The target is an antibiotic biosynthesis monooxygenase from Terriglobia.

Target sequence: MYGLIAKLTAVSGLRDELIKILEEGTRNMPGCRSYIVAKDAAEVNVVWVTEIWDSEASHQASLSLPAVKDAVGQAKPLVAGFERVAVTNPVGGVGFPSSD

Starting nanobody, numbered sequentially along the chain: QVQLVESGGGSVQAGGSLRLSCVASGDISSIGVMGWFRQAPGKEREGVAALILEIDLAYYADSVKGRFTVSLDNAKNTVYLQMNSLKPEDTALYYCAAQNKERISIKLTPKYDYWGQGTQVTVSA

In silico complex, binder last:
Amino acid sequence: MYGLIAKLTAVSGLRDELIKILEEGTRNMPGCRSYIVAKDAAEVNVVWVTEIWDSEASHQASLSLPAVKDAVGQAKPLVAGFERVAVTNPVGGVGFPSSD
Amino acid sequence: QVQLVESGGGSVQAGGSLRLSCVASGDISSIGVMGWFRQAPGKEREGVAALILEIDLAYYADSVKGRFTVSLDNAKNTVYLQMNSLKPEDTALYYCAAQNKERISIKLTPKYDYWGQGTQVTVSA
């Protein structure tokens, strides 16, 4: 499995709008096992996204999906910062999407 | 291994325009960010612009917003910096830099993985 941890900084005051776009644009992505959007507890403009994919290839393919491209286009003016904090190989845990 | 080669520097009068190019070669599929930095004589190197390649997201220093535009030509593995309304304070050695896609940050700090040798831009009053 292929895991991603990203930190996004929203333009001041636009975090909730950014979250809405991210949630709506990522509903149907083949090979995505988990896509979790979270508010940072201390930084009011910071959003965390934690993803689990079947493979790096399934993640790469998702960037070409019409819904994802549209969401990225809508999100761009709302994003003041972006950081891919880690690439991981998820192995398990409670709530882990472990089924074949 | 990634190699970066800048070009397009030169001399121009204030108010003029230049376009810098940065050609990437080598393991270019591993690159996640390409950015531009500059260093004027006697000053610290500062970030100018960065582009997150997979989502085409650009970030600019406040001093260049509205005047400079970063863009990508995927077919040529080339990132451009279009510099308009140039000012004497834009005079610097301009560097292209790149980050691996495993750890991406658009913060303008010296944690970029690859650097070019630089191209000189001189803006006369």
């Amino acid at each position: 499995m292929y895991g991603l941890i990203a930190k996004l900084t929203a333009v001041s005051g636009l975090r909730d709008e950014l979250i809405k776009i991210l949630e709506e644009g990522t509903r149907n992505m083949p090979g995505c096992r988990s896509y979790i959007v979270a508010k940072d507890a201390a930084e009011v403009n910071v959003v965390w996204v934690t993803e689990i994919w079947d493979s790096e290839a399934s993640h790469q393919a998702s960037l070409s999906l019409p819904a994802v491209k549209d969401a990225v286009g809508q999100a761009k003016p709302l994003v003041a910062g972006f950081e891919r904090v880690a690439v991981t190989n998820p192995v398990g845990g409670v709530g882990f999407p472990s089924s074949d | 291994q990634v190699q970066l080669v800048e070009s397009g520097g030169g001399s121009v009068q204030a108010g003029g325009s230049l376009r810098l190019s940065c050609v990437a070669s080598g393991d270019i599929s591993s690159i996640g960010v390409m950015g531009w930095f500059r260093q004027a004589p006697g000053k610290e190197r500062e970030g100018v612009a960065a582009l997150i390649l997979e989502i085409d997201l650009a970030y600019y220093a406040d001093s260049v917003k509205g005047r400079f535009t970063v863009s990508l030509d995927n077919a040529k593995n080339t990132v451009y910096l279009q510099m308009n309304s140039l000012k004497p304070e834009d005079t610097a050695l301009y560097y292209c830099a790149a980050q691996n896609k495993e750890r991406i940050s658009i913060k303008l700090t010296p944690k970029y993985d690859y650097w070019g040798q630089g191209t000189q831009v001189t803006v006369s009053a």

All structures and outcomes described here were computed, and none was measured in an experiment.

The first mutant, I106T in the binder's CDR3, was superior to the starting design by the score. I106 had rested against target G81 and formed a main-chain hydrogen bond with F82, both in a target strand. Threonine kept that bond, packed against F82 and added a hydrogen bond to its backbone. A small polar side chain probably suits the exposed backbone here, although the CDR2 lost the salt bridge from D56 to target K76 and the packing of L57 on target V79. This mutant became the working design.

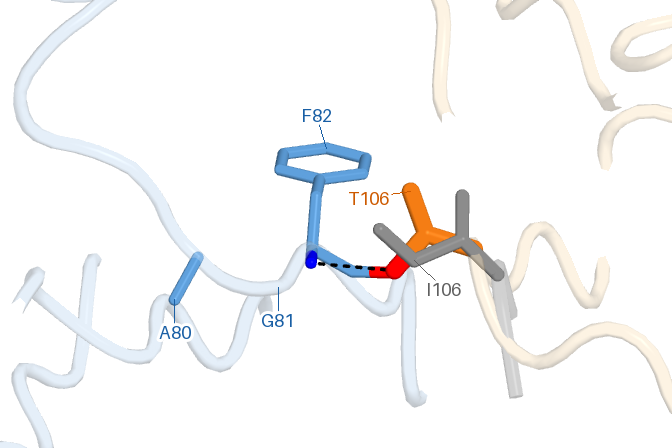
I106T beside target A80, G81 and F82, with the old side chain in gray, the new one in orange and target residues in blue. Dashes in these pictures mark polar contacts in a single prediction; only those that persist from model to model count as bonds in the text.

With E102L, also in CDR3, the modelled interface was essentially unchanged. Glutamate and leucine both lay against target V87, so offering this valine a hydrophobic partner brought no evident benefit. The working design kept E102.

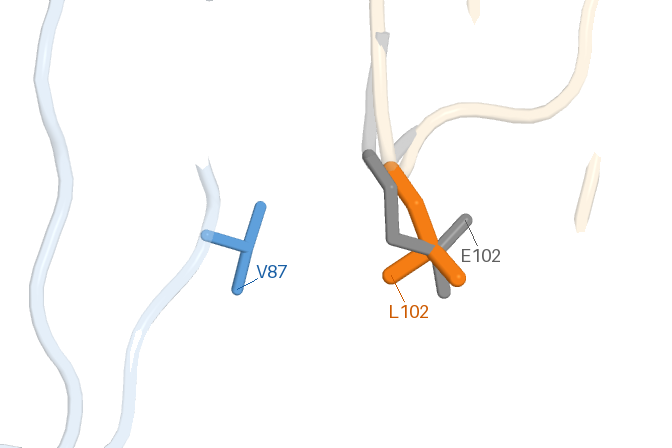
E102L with target V87.

The CDR2 substitution I55N made the modelled interface deteriorate. Isoleucine had packed against V72 in a target helix, while its backbone hydrogen-bonded to target K76. The mutant could not be placed reliably on the target, so its contacts are unknown. A polar amide is plausibly a poor replacement for a hydrocarbon next to valine, and I55 stayed.

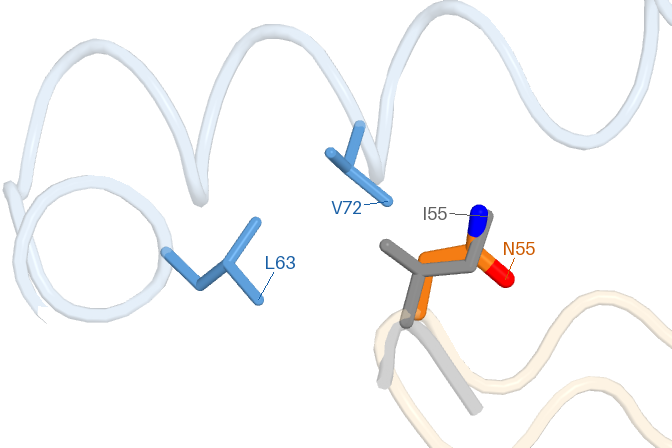
I55N near target L63 and V72.

Y59R, in CDR2, scored about level with the working design. Tyrosine had covered target A80 and G81 and hydrogen-bonded to the backbone of V79 and G81, whereas arginine only grazed A80. Elsewhere, binder D56 regained its salt bridge with K76 and L57 reached target F82, while E102 left V87. These shifts may have offset one another, or the tyrosine's contacts may have been worth little. Arginine was not adopted.

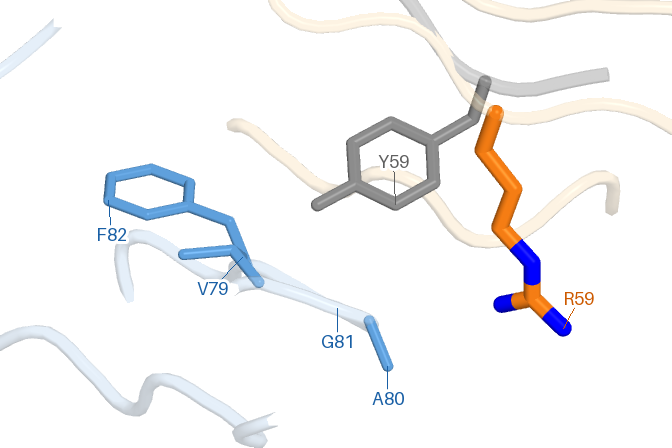
Y59R alongside target V79, A80, G81 and F82.

The I55L mutant was neither superior nor inferior by the score. Leucine preserved the packing on target V72 and the backbone hydrogen bond to K76. It also touched target F82, and the salt bridge from binder D56 to K76 returned. Set beside the asparagine result, this suggested that hydrophobic character mattered more at position 55 than exact branching. The working design retained isoleucine.

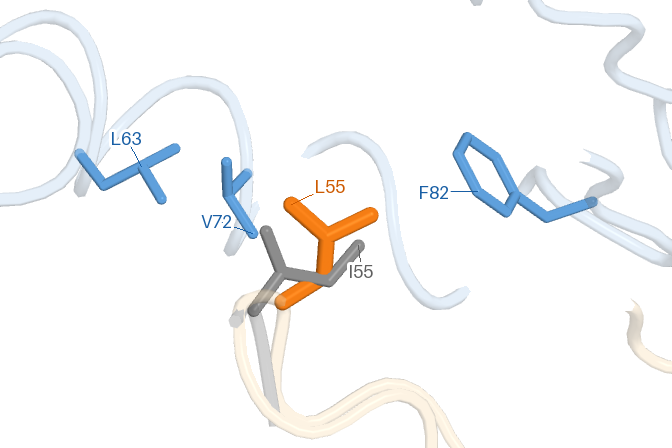
I55L among target L63, V72 and F82.

Shortening the binder's acidic side chain with E102D made no appreciable difference. Aspartate still met target V87, and binder D56 again paired with K76. That salt bridge had now reappeared in several mutants without any gain, a sign that it counted for little. The substitution was left out.

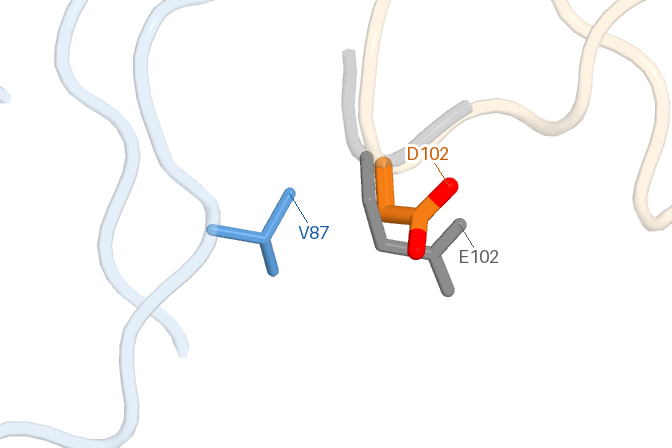
E102D next to target V87.

I104F, in CDR3, improved the modelled interface greatly. Like isoleucine, phenylalanine packed against target F82 and R84 and made a main-chain hydrogen bond with R84. The new contacts came from its neighbors in the binder: R103 hydrogen-bonded to the backbone of target V85, and S105 settled against target E83. A broad aromatic ring can fit well against another ring and the long side chain of an arginine, and here it may have seated the whole loop more closely along the strand. F104 joined T106 in the working design.

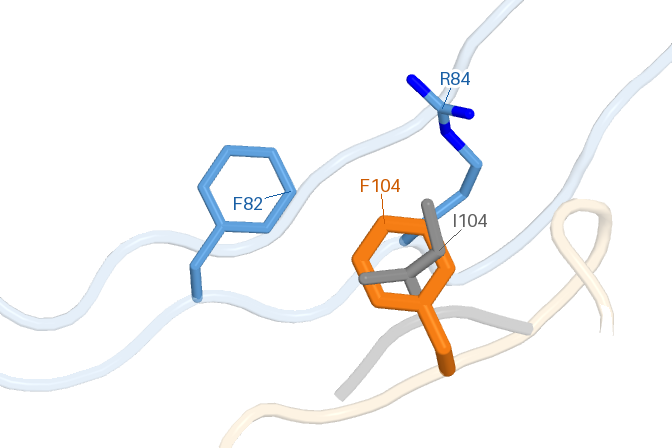
I104F with target F82 and R84.

Lengthening a CDR2 side chain with D56E left the score about where it was. Either residue hydrogen-bonded to target K76 through its own backbone, an interaction that needs no particular side chain. The longer reach of glutamate found no new partner, and the binder kept D56.

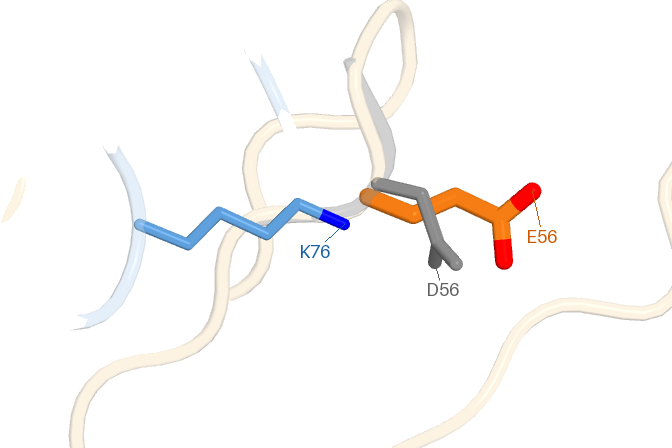
D56E beside target K76.

The Y59I mutant was superior by the score. In the working design, tyrosine had spread over target V79, A80 and G81 and hydrogen-bonded to the backbone of V79. Isoleucine packed only on A80, but binder L57 recovered its contact with V79 and D56 its salt bridge with K76. A compact hydrophobic residue may have suited the alanine and left the neighboring CDR2 residues more room, something the long, charged arginine would do less well. The contacts alone did not settle the reason. I59 was carried forward.

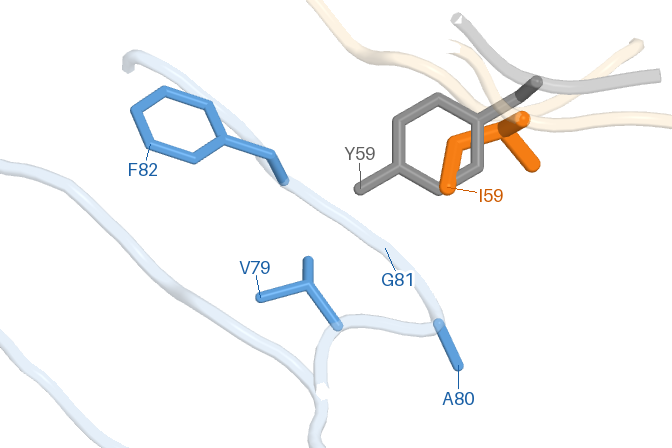
Y59I near target V79, A80, G81 and F82.

When S105G removed a CDR3 side chain, the modelled interface deteriorated. Serine had packed against target E83, but glycine made only glancing contact with F82 and E83, and binder T106 lost its packing on F82. Glycine also frees the backbone, which could have loosened a segment lying between the main-chain hydrogen bonds of F104 and T106. Serine remained.

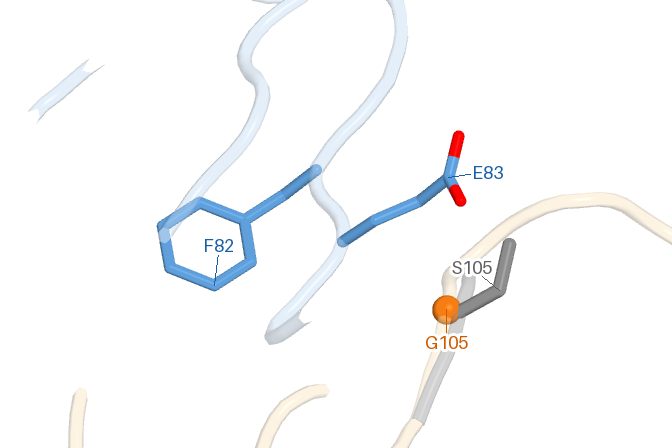
S105G opposite target F82 and E83.

F104L was far inferior to the working design by the score. Leucine still touched target F82 and R84 and kept the main-chain bond with R84, but binder R103 lost its hydrogen bond to the backbone of V85. That bond had been absent with isoleucine too. Both aliphatic residues thus fared much worse than phenylalanine, which implied that the ring's size or flat shape mattered beyond simple hydrophobicity. F104 was kept.

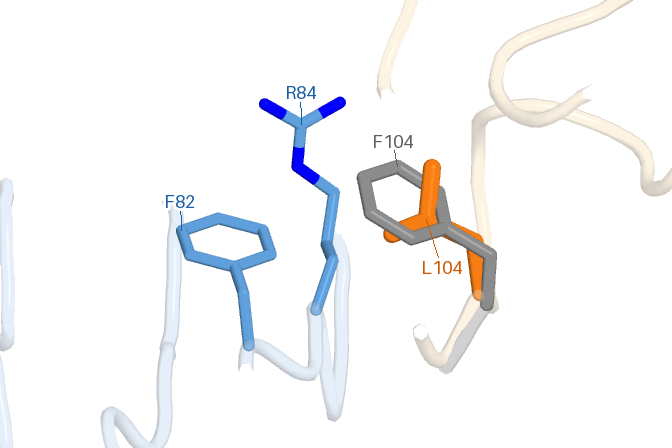
F104L against target F82 and R84.

Neutralizing the binder's glutamate with E102Q had no clear effect on the modelled interface. Glutamine rested on target V87 as glutamate had. With leucine and aspartate also tolerated, this contact appeared indifferent to charge and to modest changes in length. The working design stayed as it was.

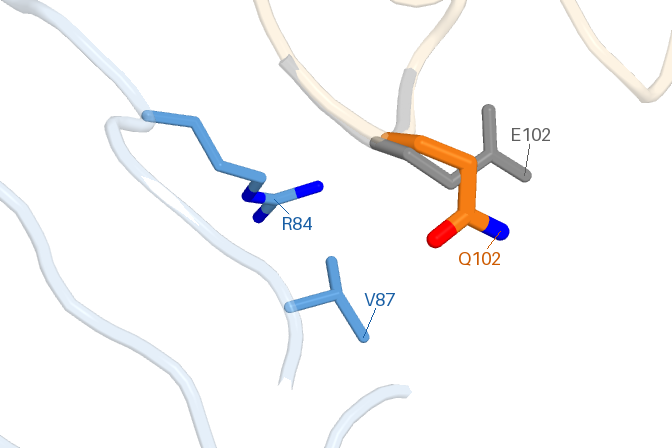
E102Q near target R84 and V87.

The CDR2 mutant L57G proved inferior by the score. Leucine had packed against K76 in a target helix and V79 in the loop that follows it. Glycine scarcely reached K76, and the neighboring binder D56 lost its salt bridge. The missing nonpolar bulk, perhaps with added flexibility, was the likelier cause, since that bridge had come and gone before with little consequence. Leucine was retained.

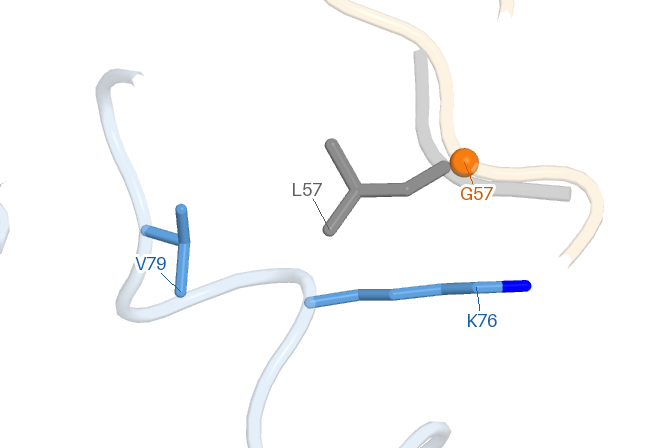
L57G with target K76 and V79.

For D56S, the modelled interface held steady. The binder's serine maintained the backbone hydrogen bond to target K76 but, being uncharged, could not form the salt bridge. This was more direct evidence that the charge pair was dispensable, perhaps because water competes well for charged groups at a protein surface. With nothing gained, D56 stayed.

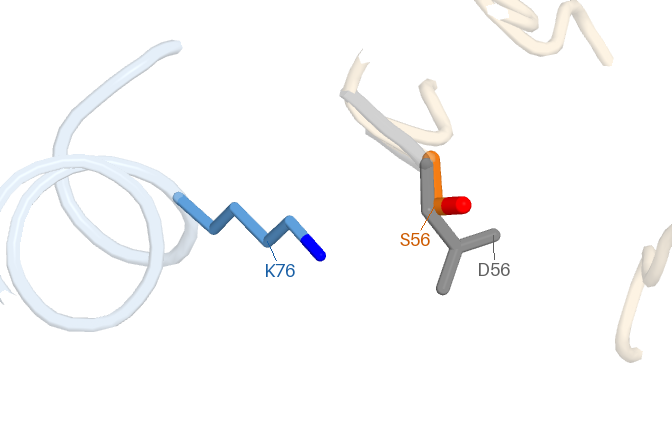
D56S next to target K76.

L57I came out comparable to the working design. Isoleucine still packed on target K76 but contacted V72 in place of V79, and binder I55 lost its backbone hydrogen bond to K76. Unlike glycine, a hydrophobic side chain of leucine's size apparently served well enough even with these rearrangements. The substitution was not taken up.

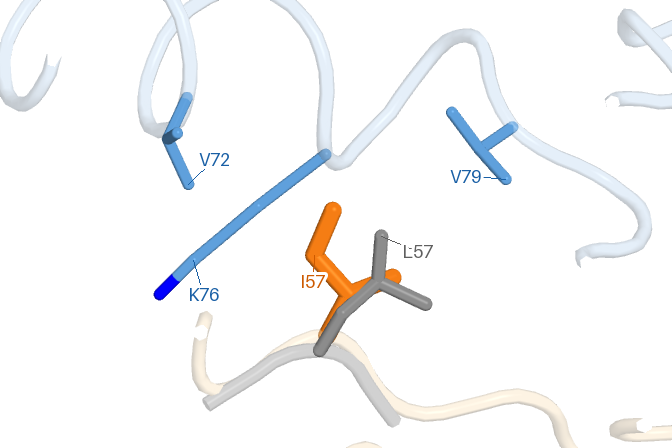
L57I among target V72, K76 and V79.

D56E, tried again now that the working design carried I59, scored much the same as aspartate. The backbone hydrogen bond from binder position 56 to target K76 persisted, while the salt bridge disappeared even though glutamate is also acidic. As with serine, its loss carried no evident cost. Aspartate remained in place.

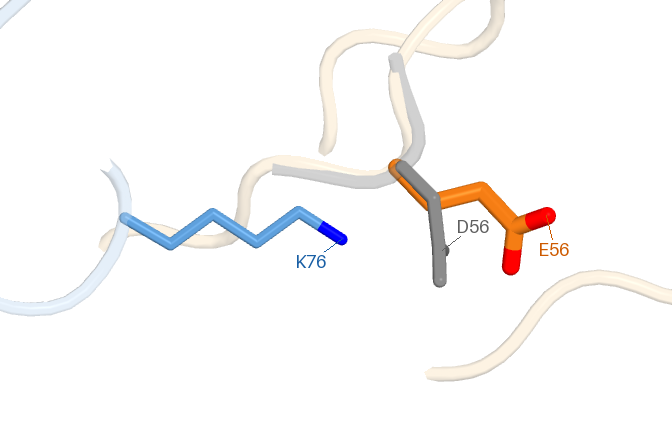
D56E with target K76, in the design carrying I59.

With S105Y, the modelled interface deteriorated sharply. Tyrosine packed against target E83 as serine had, but binder T106 no longer packed on F82, the same loss seen with glycine. The large ring may have crowded the loop out of its best position along the strand, although the contact changes did not fully account for so large a drop. The working design kept serine.

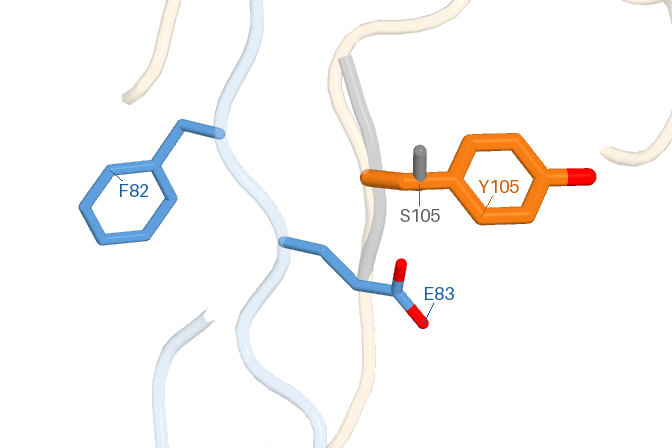
S105Y beside target F82 and E83.

The S105D mutant was on a par with the working design by the score. Aspartate packed against target E83, bringing two negative charges close together, yet binder T106 held its packing on F82. Taken with glycine and tyrosine, this suggested that a small side chain mattered more here than its charge. Aspartate was not adopted.

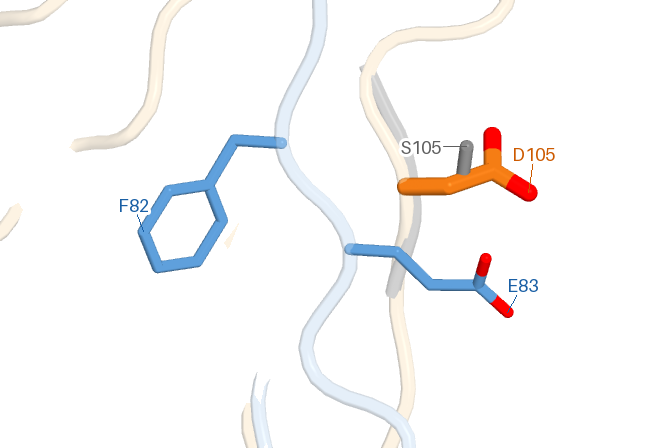
S105D facing target F82 and E83.

The best design overall carried Y59I, I104F and I106T, and it was far superior to the starting nanobody by the score, with a confidently predicted interface.

Final sequence: QVQLVESGGGSVQAGGSLRLSCVASGDISSIGVMGWFRQAPGKEREGVAALILEIDLAIYADSVKGRFTVSLDNAKNTVYLQMNSLKPEDTALYYCAAQNKERFSTKLTPKYDYWGQGTQVTVSA

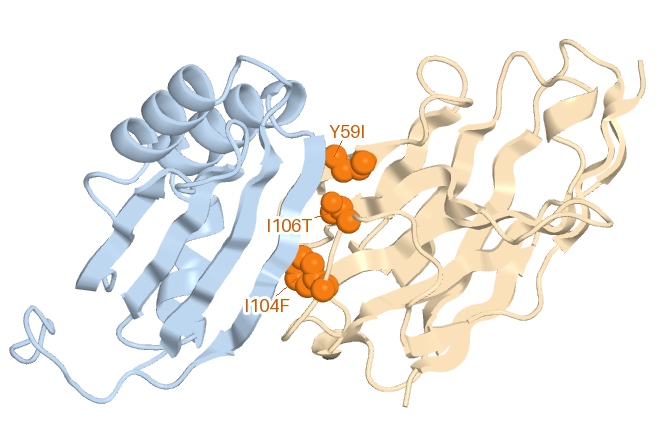
The final complex, with the target in pale blue, the binder in pale orange and the side chains that differ from the start as orange spheres.

The predictions favored a binder whose CDR3 lay along the target strand from F82 to V85, held by hydrogen bonds to its backbone. The strongest preference was for phenylalanine at binder position 104, against target F82 and R84. Beside it, the models favored a small residue such as serine or aspartate at 105 and a threonine at 106 that could hydrogen-bond to the backbone of F82. In CDR2 they favored aliphatic side chains: isoleucine or leucine at 55 against target V72, either of the same pair at 57 against K76, and isoleucine at 59 against A80.

Binder positions 56 and 102 accepted every replacement tried, so their charges appeared to add little to predicted binding. The final model also had binder I52 packed on target F82, and salt bridges from binder E54, K101 and K107 to target R84, E56 and E83, respectively, but these positions were never varied and their importance is unknown. The choices the predictions disfavored were an aliphatic residue in place of the ring at 104, a bulky ring at 105, glycine at 57 or 105, and polar asparagine at 55.